The target is the osmotically inducible protein OsmC from the Bacteroidota/Chlorobiota group, possibly a single domain of it. The site is a mostly helical surface rich in charged and polar side chains, approached by a 68-residue minibinder.

Target sequence: MPKIEIKRLNDNYLMEAKAENGSTVLLDASKAAGGDESGFSPMQLLLAGLGGCTSIDVISILKKQRADIKDMQVTVEGERQKGVVPSLWEKAHVHFKFFGNLENEKAARAIELSMTKYCSATKTLEMSCAITYSFEVIKQSIVL

Starting binder: SQEEFERLLHLDHRLKAAASDREAEAIIREMRRRIAAATPKNRERYLDAFGEDIETAEALIAYRRRHQ

Co-folded model of the target and the binder:
Amino acid sequence: MPKIEIKRLNDNYLMEAKAENGSTVLLDASKAAGGDESGFSPMQLLLAGLGGCTSIDVISILKKQRADIKDMQVTVEGERQKGVVPSLWEKAHVHFKFFGNLENEKAARAIELSMTKYCSATKTLEMSCAITYSFEVIKQSIVL
Amino acid sequence: SQEEFERLLHLDHRLKAAASDREAEAIIREMRRRIAAATPKNRERYLDAFGEDIETAEALIAYRRRHQ
Repeated sequence: MPKIEIKRLNDNYLMEAKAENGSTVLLDASKAAGGDESGFSPMQLLLAGLGGCTSIDVISILKKQRADIKDMQVTVEGERQKGVVPSLWEKAHVHFKFFGNLENEKAARAIELSMTKYCSATKTLEMSCAITYSFEVIKQSIVL
Repeated sequence: SQEEFERLLHLDHRLKAAASDREAEAIIREMRRRIAAATPKNRERYLDAFGEDIETAEALIAYRRRHQ
């Protein structure tokens, strides 16, 4: 049974979450809630989990198809319910940016397979959150 | 074909989530049957995509059977 241990690190809200494999992430409260923003807010970590989970699916699917991707960057934007306590993630949008010689059809299908069938984070959150997605493929190197 | 790739992809996900060795073995048989029925070119592609997962699952089942 997977276990996460959370340890308080200061006299305020800074926490460390540790997985069984030794991986860690810092958690903190927002300044509005009295924290120092020295780590992810717990609600932000849910968005990171969403983006991470679907990213793993998409990478796995594209690797199995021998797609030539040089890099992938993913952003997740969320919107909280307004005027509600507790306020849930009402919307989340996942945008994939692929760098490489990847056909748009392959990118679109890999994301669709993840988001509709395989992403456990998506399936967990979609009961209360409208999840949308988009992508772009950059076939020429562009220095930003 | 993409349709057959996706059928194998679904079986691969079920294999990793299988609740028992009996279920895993049934899934492996179906995956191997579909791969064997493919054209030679597609068979090579599907073995490249799914072969390691099948072999890993087979090895784990064999190991557990020897050490029960």

The binder's first and third helices face the target's D57, I61, K64, Q65, R109, L113 and Y118, plus the loop residue R66. All structures and binding effects here are computed, and none has been tested experimentally. Each mutant is built on the running best and compared with it, and mutations always refer to the binder.

Problem: H10 hydrogen-bonds to and rests against the target's Y118, while E55 and R65 make no lasting target contact. Determine whether H10D/E55R/R65K retains, exceeds or falls short of the starting design's predicted binding.

Solution: It is predicted to exceed it and becomes the running best. D10 keeps the hydrogen bond but loses the packing, and the other two positions stay off the target. The contacts do not explain the gain, and no single mutation can take the credit.

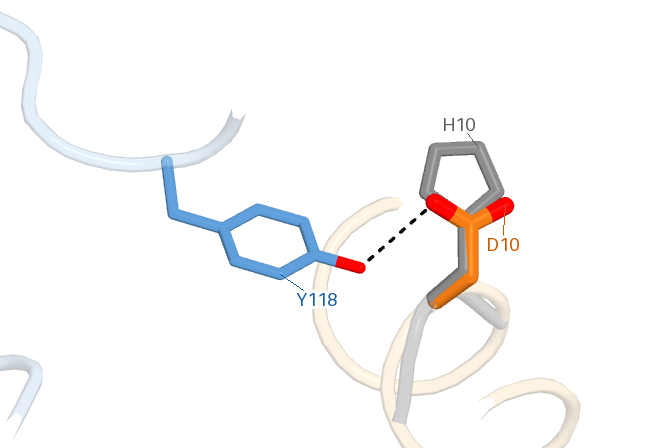
H10D beside the target's Y118, with the old side chain gray, the new one orange and target residues blue. These views use one predicted model apiece and draw its polar contacts as dashes; the description keeps to bonds found in a majority of the models.

Problem: H13, on the first helix, lies against the target's Y118. Is H13Y tolerated without loss of predicted affinity?

Solution: Yes, predicted affinity even improves, and the mutation is carried forward. Y13 still meets Y118 and adds a hydrogen bond to the target's D57, although the binder's L9 loses touch with Y118. Tyrosine probably suits this spot because its ring covers one residue while its hydroxyl reaches another.

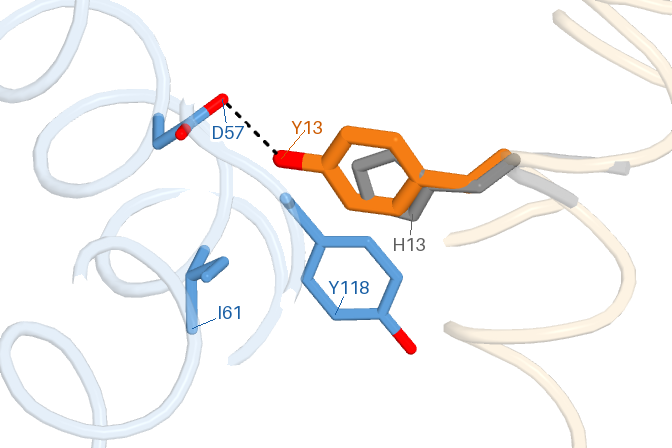
H13Y with the target's D57, I61 and Y118.

Problem: A49, on the third helix, nestles against the target's K64 and hydrogen-bonds to it through the backbone. Would A49I hurt how the binder sticks in the model?

Solution: Yes, it is predicted to hurt badly and is dropped. I49 touches K64, but the hydrogen bond disappears, as does the packing of the binder's D48 against R66 and F50 against K64. The branched side chain likely props the helix away from the target.

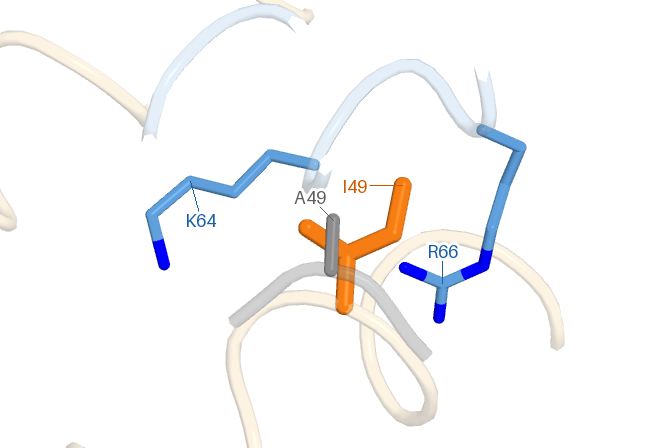
A49I with the target's K64 and R66.

Problem: D48 leans on the target's R66 and forms a salt bridge with it. Determine whether D48R retains, exceeds or falls short of the running best's predicted binding.

Solution: It roughly retains it in the model, and D48 stays. R48 still lies against R66, now pairing two positive charges. That salt bridge seems to contribute little, perhaps because water screens the charges.

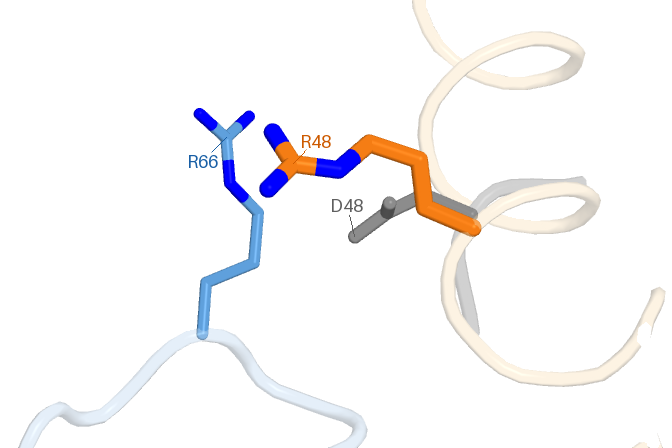
D48R beside the target's R66.

Problem: E6 pairs with the target's R109 and touches L113, D12 pairs with K64, and Y13 engages D57 and Y118. Is E6Y/D12L/Y13K tolerated without loss of predicted affinity?

Solution: No, much predicted affinity is lost, and the mutant is set aside. Y6 lies against R109 and L113 and hydrogen-bonds to Q65, L12 only grazes K64, and K13 pairs with D57 while touching Y118. These contacts apparently cannot replace the two original salt bridges, the ring at position 13 and a lost hydrogen bond from the binder's Q2 to Q65, though the blame cannot be divided.

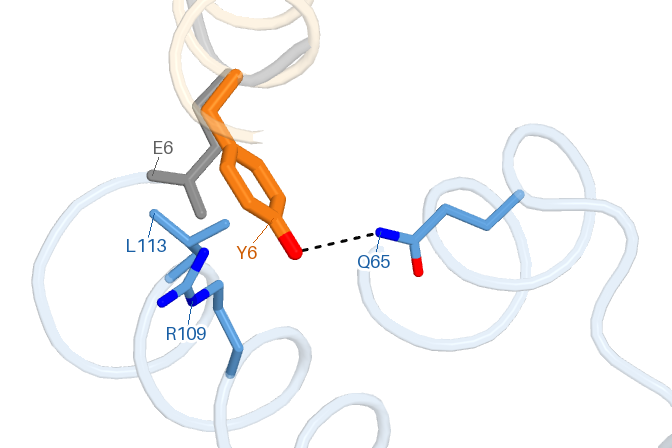
E6Y with the target's Q65, R109 and L113.

Problem: D48 pairs with the target's R66, A49 bonds to K64, and E58 has no lasting partner on the target. Would D48E/A49I/E58R hurt modeled binding?

Solution: Yes, it is predicted to hurt, so the running best stands. E48 keeps the salt bridge and R58 stays clear, but position 49 again loses its backbone hydrogen bond and the binder's F50 leaves K64. A49I is the likely cause, given its effect alone.

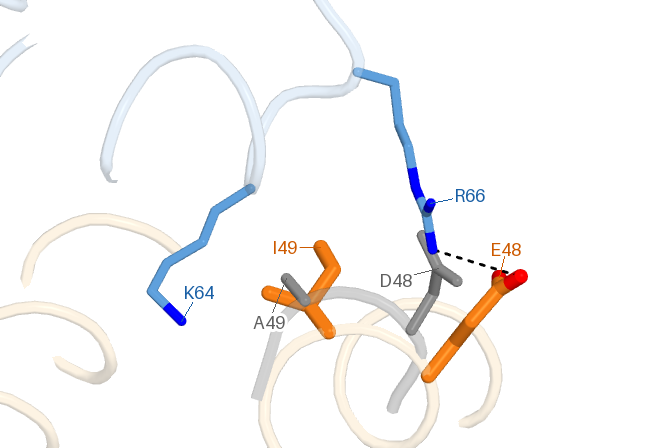
D48E/A49I with the target's K64 and R66.

Problem: D12 forms a salt bridge with the target's K64, while A19 in a loop and R45 on the third helix make no lasting target contact. Determine whether D12S/A19G/R45W retains, exceeds or falls short of the running best's predicted binding.

Solution: It is predicted to exceed it, and all three mutations are carried forward. W45 hydrogen-bonds to the backbone of K64 and spreads over Q65 and R66. Neither S12 nor G19 engages the target, and the binder's K16 no longer sits near the similarly charged K64. The broad indole ring plausibly drives the gain, but it is not tested alone.

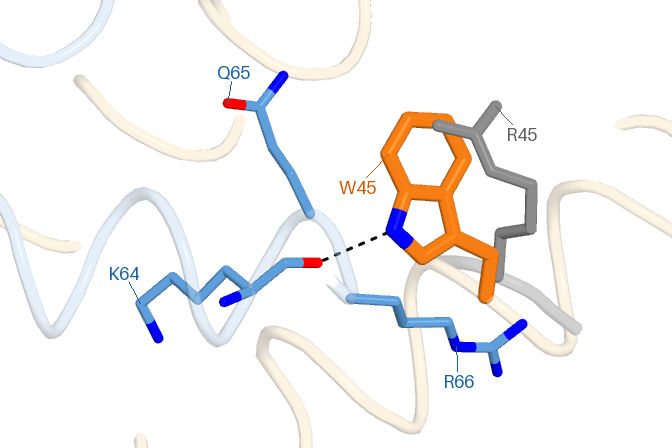
R45W with the target's K64, Q65 and R66.

Problem: E6 contacts the target's R109 and L113, while F50 rests against K64 and D53 pairs with its charge. Is E6R/F50Y/D53E tolerated without loss of predicted affinity?

Solution: No, predicted affinity falls sharply, and the mutant is discarded. Y50 and E53 preserve their contacts with K64, but R6 brings a positive charge up to R109 and leaves L113. The binder's Q2 also loses its bond to Q65. Charge reversal at position 6 is the leading suspect.

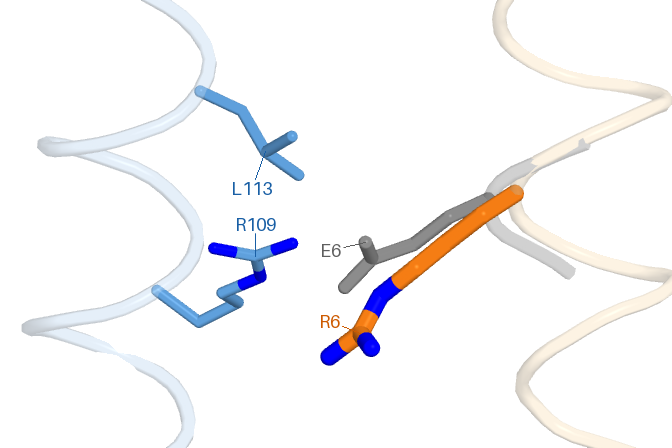
E6R with the target's R109 and L113.

Problem: F5 covers the target's K64 and Q65, D10 hydrogen-bonds to Y118, and E44 brushes R66. Would F5L/D10Q/E44P hurt modeled binding?

Solution: Yes, a large loss is predicted, and none is kept. L5 touches Q65 but not K64, Q10 merely skims Y118, and the Q2 bond to Q65 goes. P44 still brushes R66, though proline may disturb its helix. Any of the three could contribute.

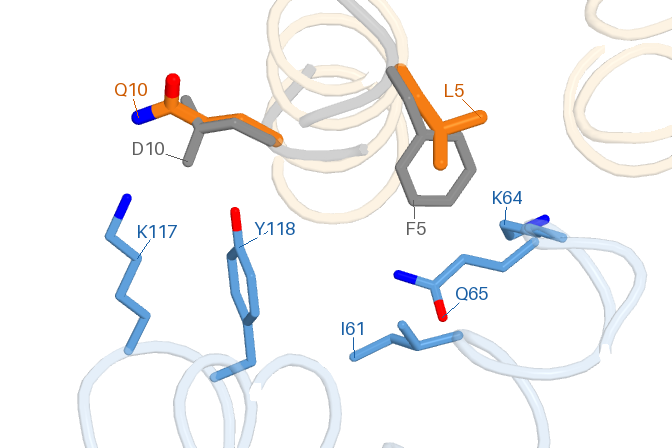
F5L/D10Q with the target's I61, K64, Q65, K117 and Y118.

Problem: E6 forms a salt bridge with the target's R109 and rests against L113. Determine whether E6D retains, exceeds or falls short of the running best's predicted binding.

Solution: It is predicted to fall short, so E6 stays. D6 keeps the salt bridge but misses L113, and the binder's Q2 loses Q65, while D10 gains a salt bridge to the target's K117. Glutamate's extra methylene appears to matter, offering reach and packing along with charge.

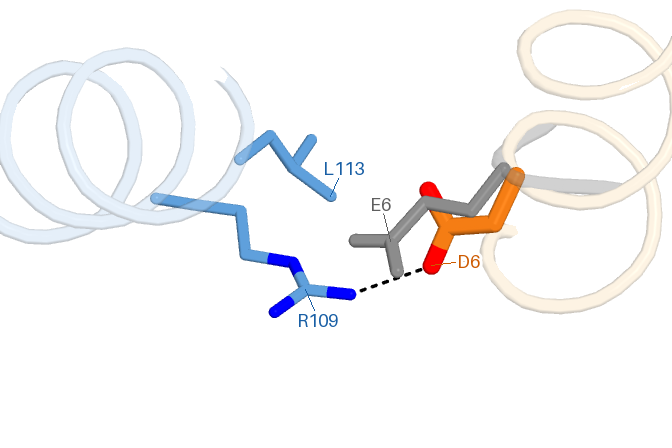
E6D with the target's R109 and L113.

Problem: D10 bonds to the target's Y118, W45 spans K64 through R66, and D53 pairs with K64. Is D10I/W45E/D53Q tolerated without loss of predicted affinity?

Solution: No, predicted affinity drops steeply, and the running best is unchanged. I10 scarcely meets Y118, and neither E45 nor Q53 holds a target contact. Weakening both helices' attachments at once probably explains the size of the loss.

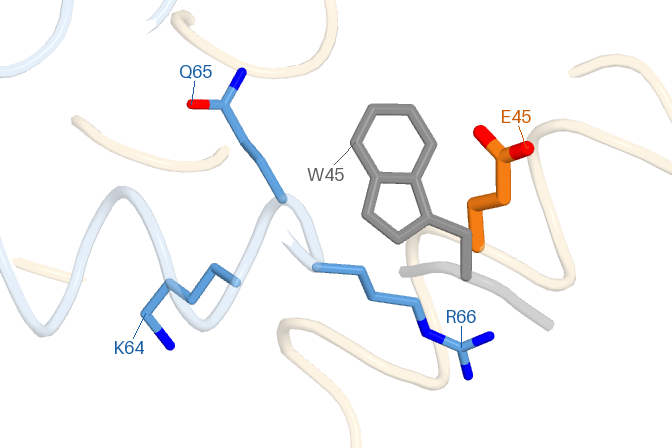
W45E with the target's K64, Q65 and R66.

Problem: D10 hydrogen-bonds to the target's Y118. Would D10I alone hurt modeled binding?

Solution: Yes, it is predicted to hurt, and D10 stays. Isoleucine cannot make the hydrogen bond and only grazes the target's K117 and Y118, so a polar partner seems preferable here. The loss is milder than with D10I/W45E/D53Q, suggesting that W45, D53 or both also matter.

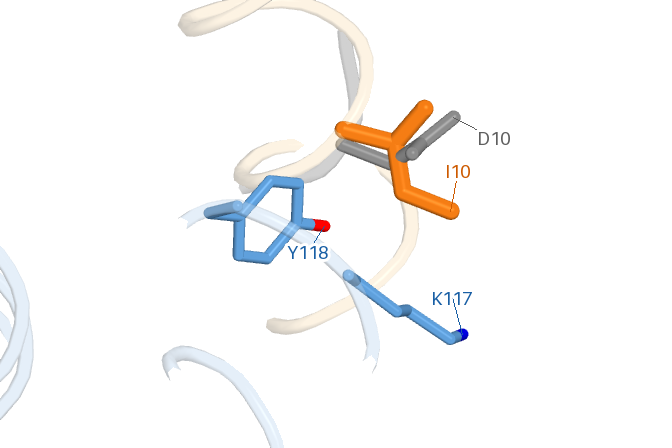
D10I with the target's K117 and Y118.

Problem: F5 covers the target's K64 and Q65, Y13 engages D57 and Y118, and D53 pairs with K64. Determine whether F5L/Y13Q/D53E retains, exceeds or falls short of the running best's predicted binding.

Solution: It is predicted to fall far short and is dropped. L5 and E53 keep the same partners, while Q13 touches Y118 but loses D57. That lost contact, along with the removal of two aromatic rings, is a plausible cause, though these effects are not separated.

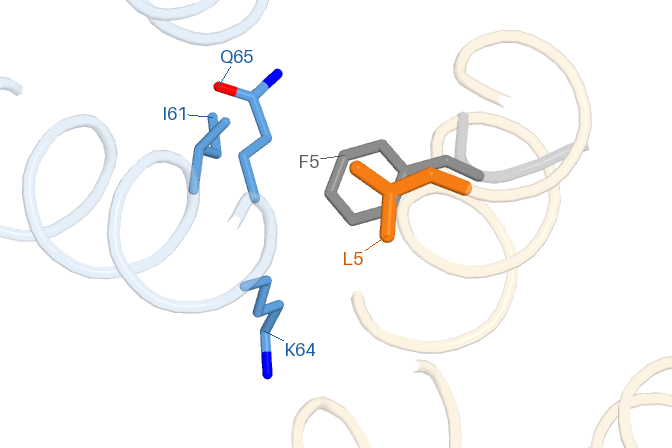
F5L with the target's I61, K64 and Q65.

Problem: F5 and F50 both lie against the target's K64, F5 also meets Q65, and E6 contacts R109 and L113. Is F5K/E6N/F50L tolerated without loss of predicted affinity?

Solution: No, the predicted loss is large, and the mutant is rejected. The model cannot place this binder reliably, so its contacts are unknown. Removing two rings and an acid, while adding a positive charge near a positive surface, may leave too little to anchor it.

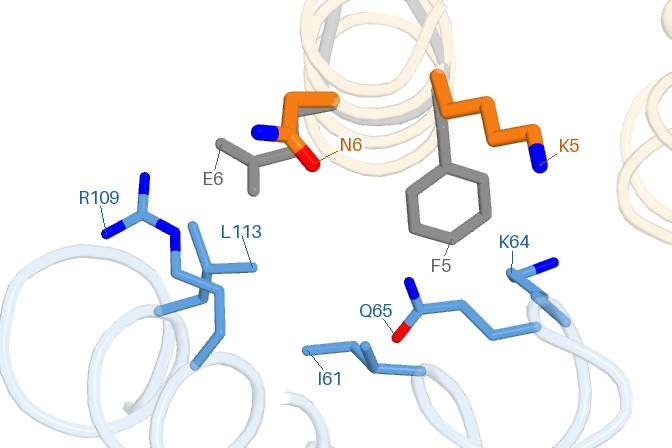
F5K/E6N laid onto the earlier design's pose, with the target's I61, K64, Q65, R109 and L113.

Problem: E6 contacts the target's R109 and L113, E44 brushes R66, and A49 bonds to K64. Would E6D/E44D/A49S hurt modeled binding?

Solution: Yes, it is predicted to hurt greatly and is not kept. D6 again misses L113, and the Q2 bond to Q65 is lost. D44 still brushes R66, and S49 even adds a hydrogen bond to the backbone of K64. The loss exceeds that of E6D alone, which the contacts do not explain.

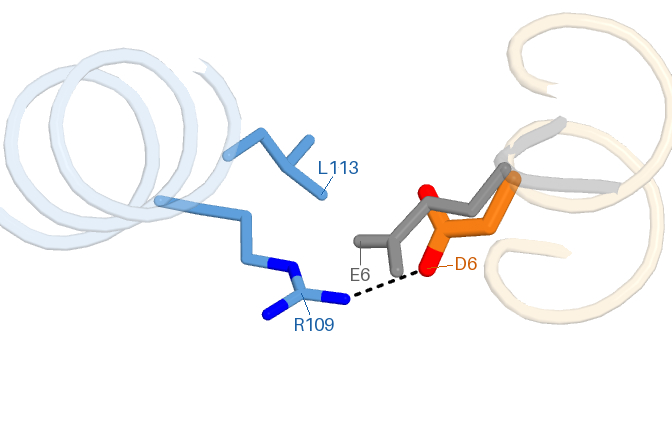
E6D with the target's R109 and L113.

Problem: S1, at the binder's N-terminus, makes no lasting target contact. Determine whether S1G retains, exceeds or falls short of the running best's predicted binding.

Solution: It is predicted to roughly retain it, and S1 stays. G1 is equally uninvolved, which likely explains the lack of effect.

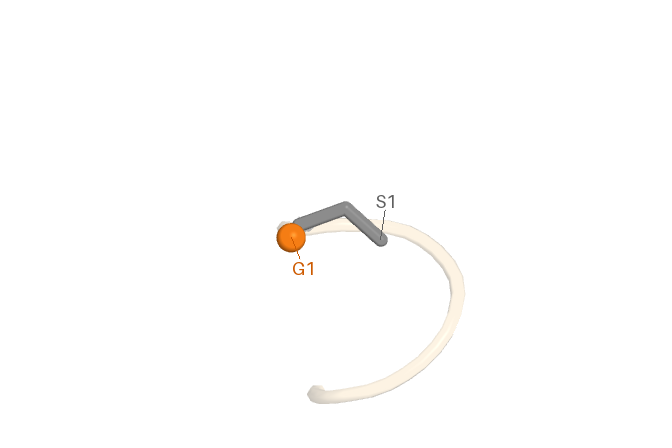
S1G, with no target residue close enough to be drawn.

The best design overall carries H10D/D12S/H13Y/A19G/R45W/E55R/R65K. It is predicted to bind far better than the starting design, with a confidently modeled interface.

Final binder: SQEEFERLLDLSYRLKAAGSDREAEAIIREMRRRIAAATPKNREWYLDAFGEDIRTAEALIAYRKRHQ

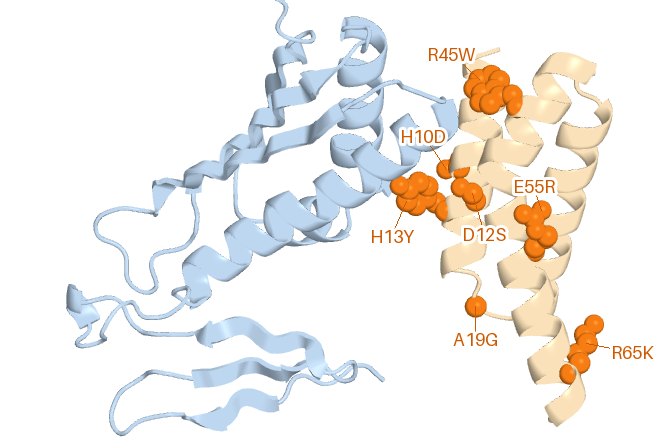
The whole final complex, with the target pale blue, the binder pale orange and side chains that differ from the start as orange spheres.

On the binder's first helix, the predictions favor tyrosine at 13 to span the target's D57 and Y118, and a hydrogen-bonding partner such as aspartate at 10 for Y118. They favor glutamate at 6, long enough to meet both R109 and L113. On the third helix, they favor a small alanine at 49 against the target's K64 and probably tryptophan at 45 over Q65 and R66. The binder's F5, F50 and D53 surround K64 with rings and a negative charge, although they are only ever changed alongside other residues.

The predictions argue against bulk at 49, a shorter acid at 6 and a hydrophobic residue like isoleucine at 10. Less firmly, they disfavor a positive charge at 6 and the loss of the aromatic rings. Positions 1 and 48 appear forgiving, so a salt bridge or an extra hydrogen bond is not enough by itself to show that a residue helps.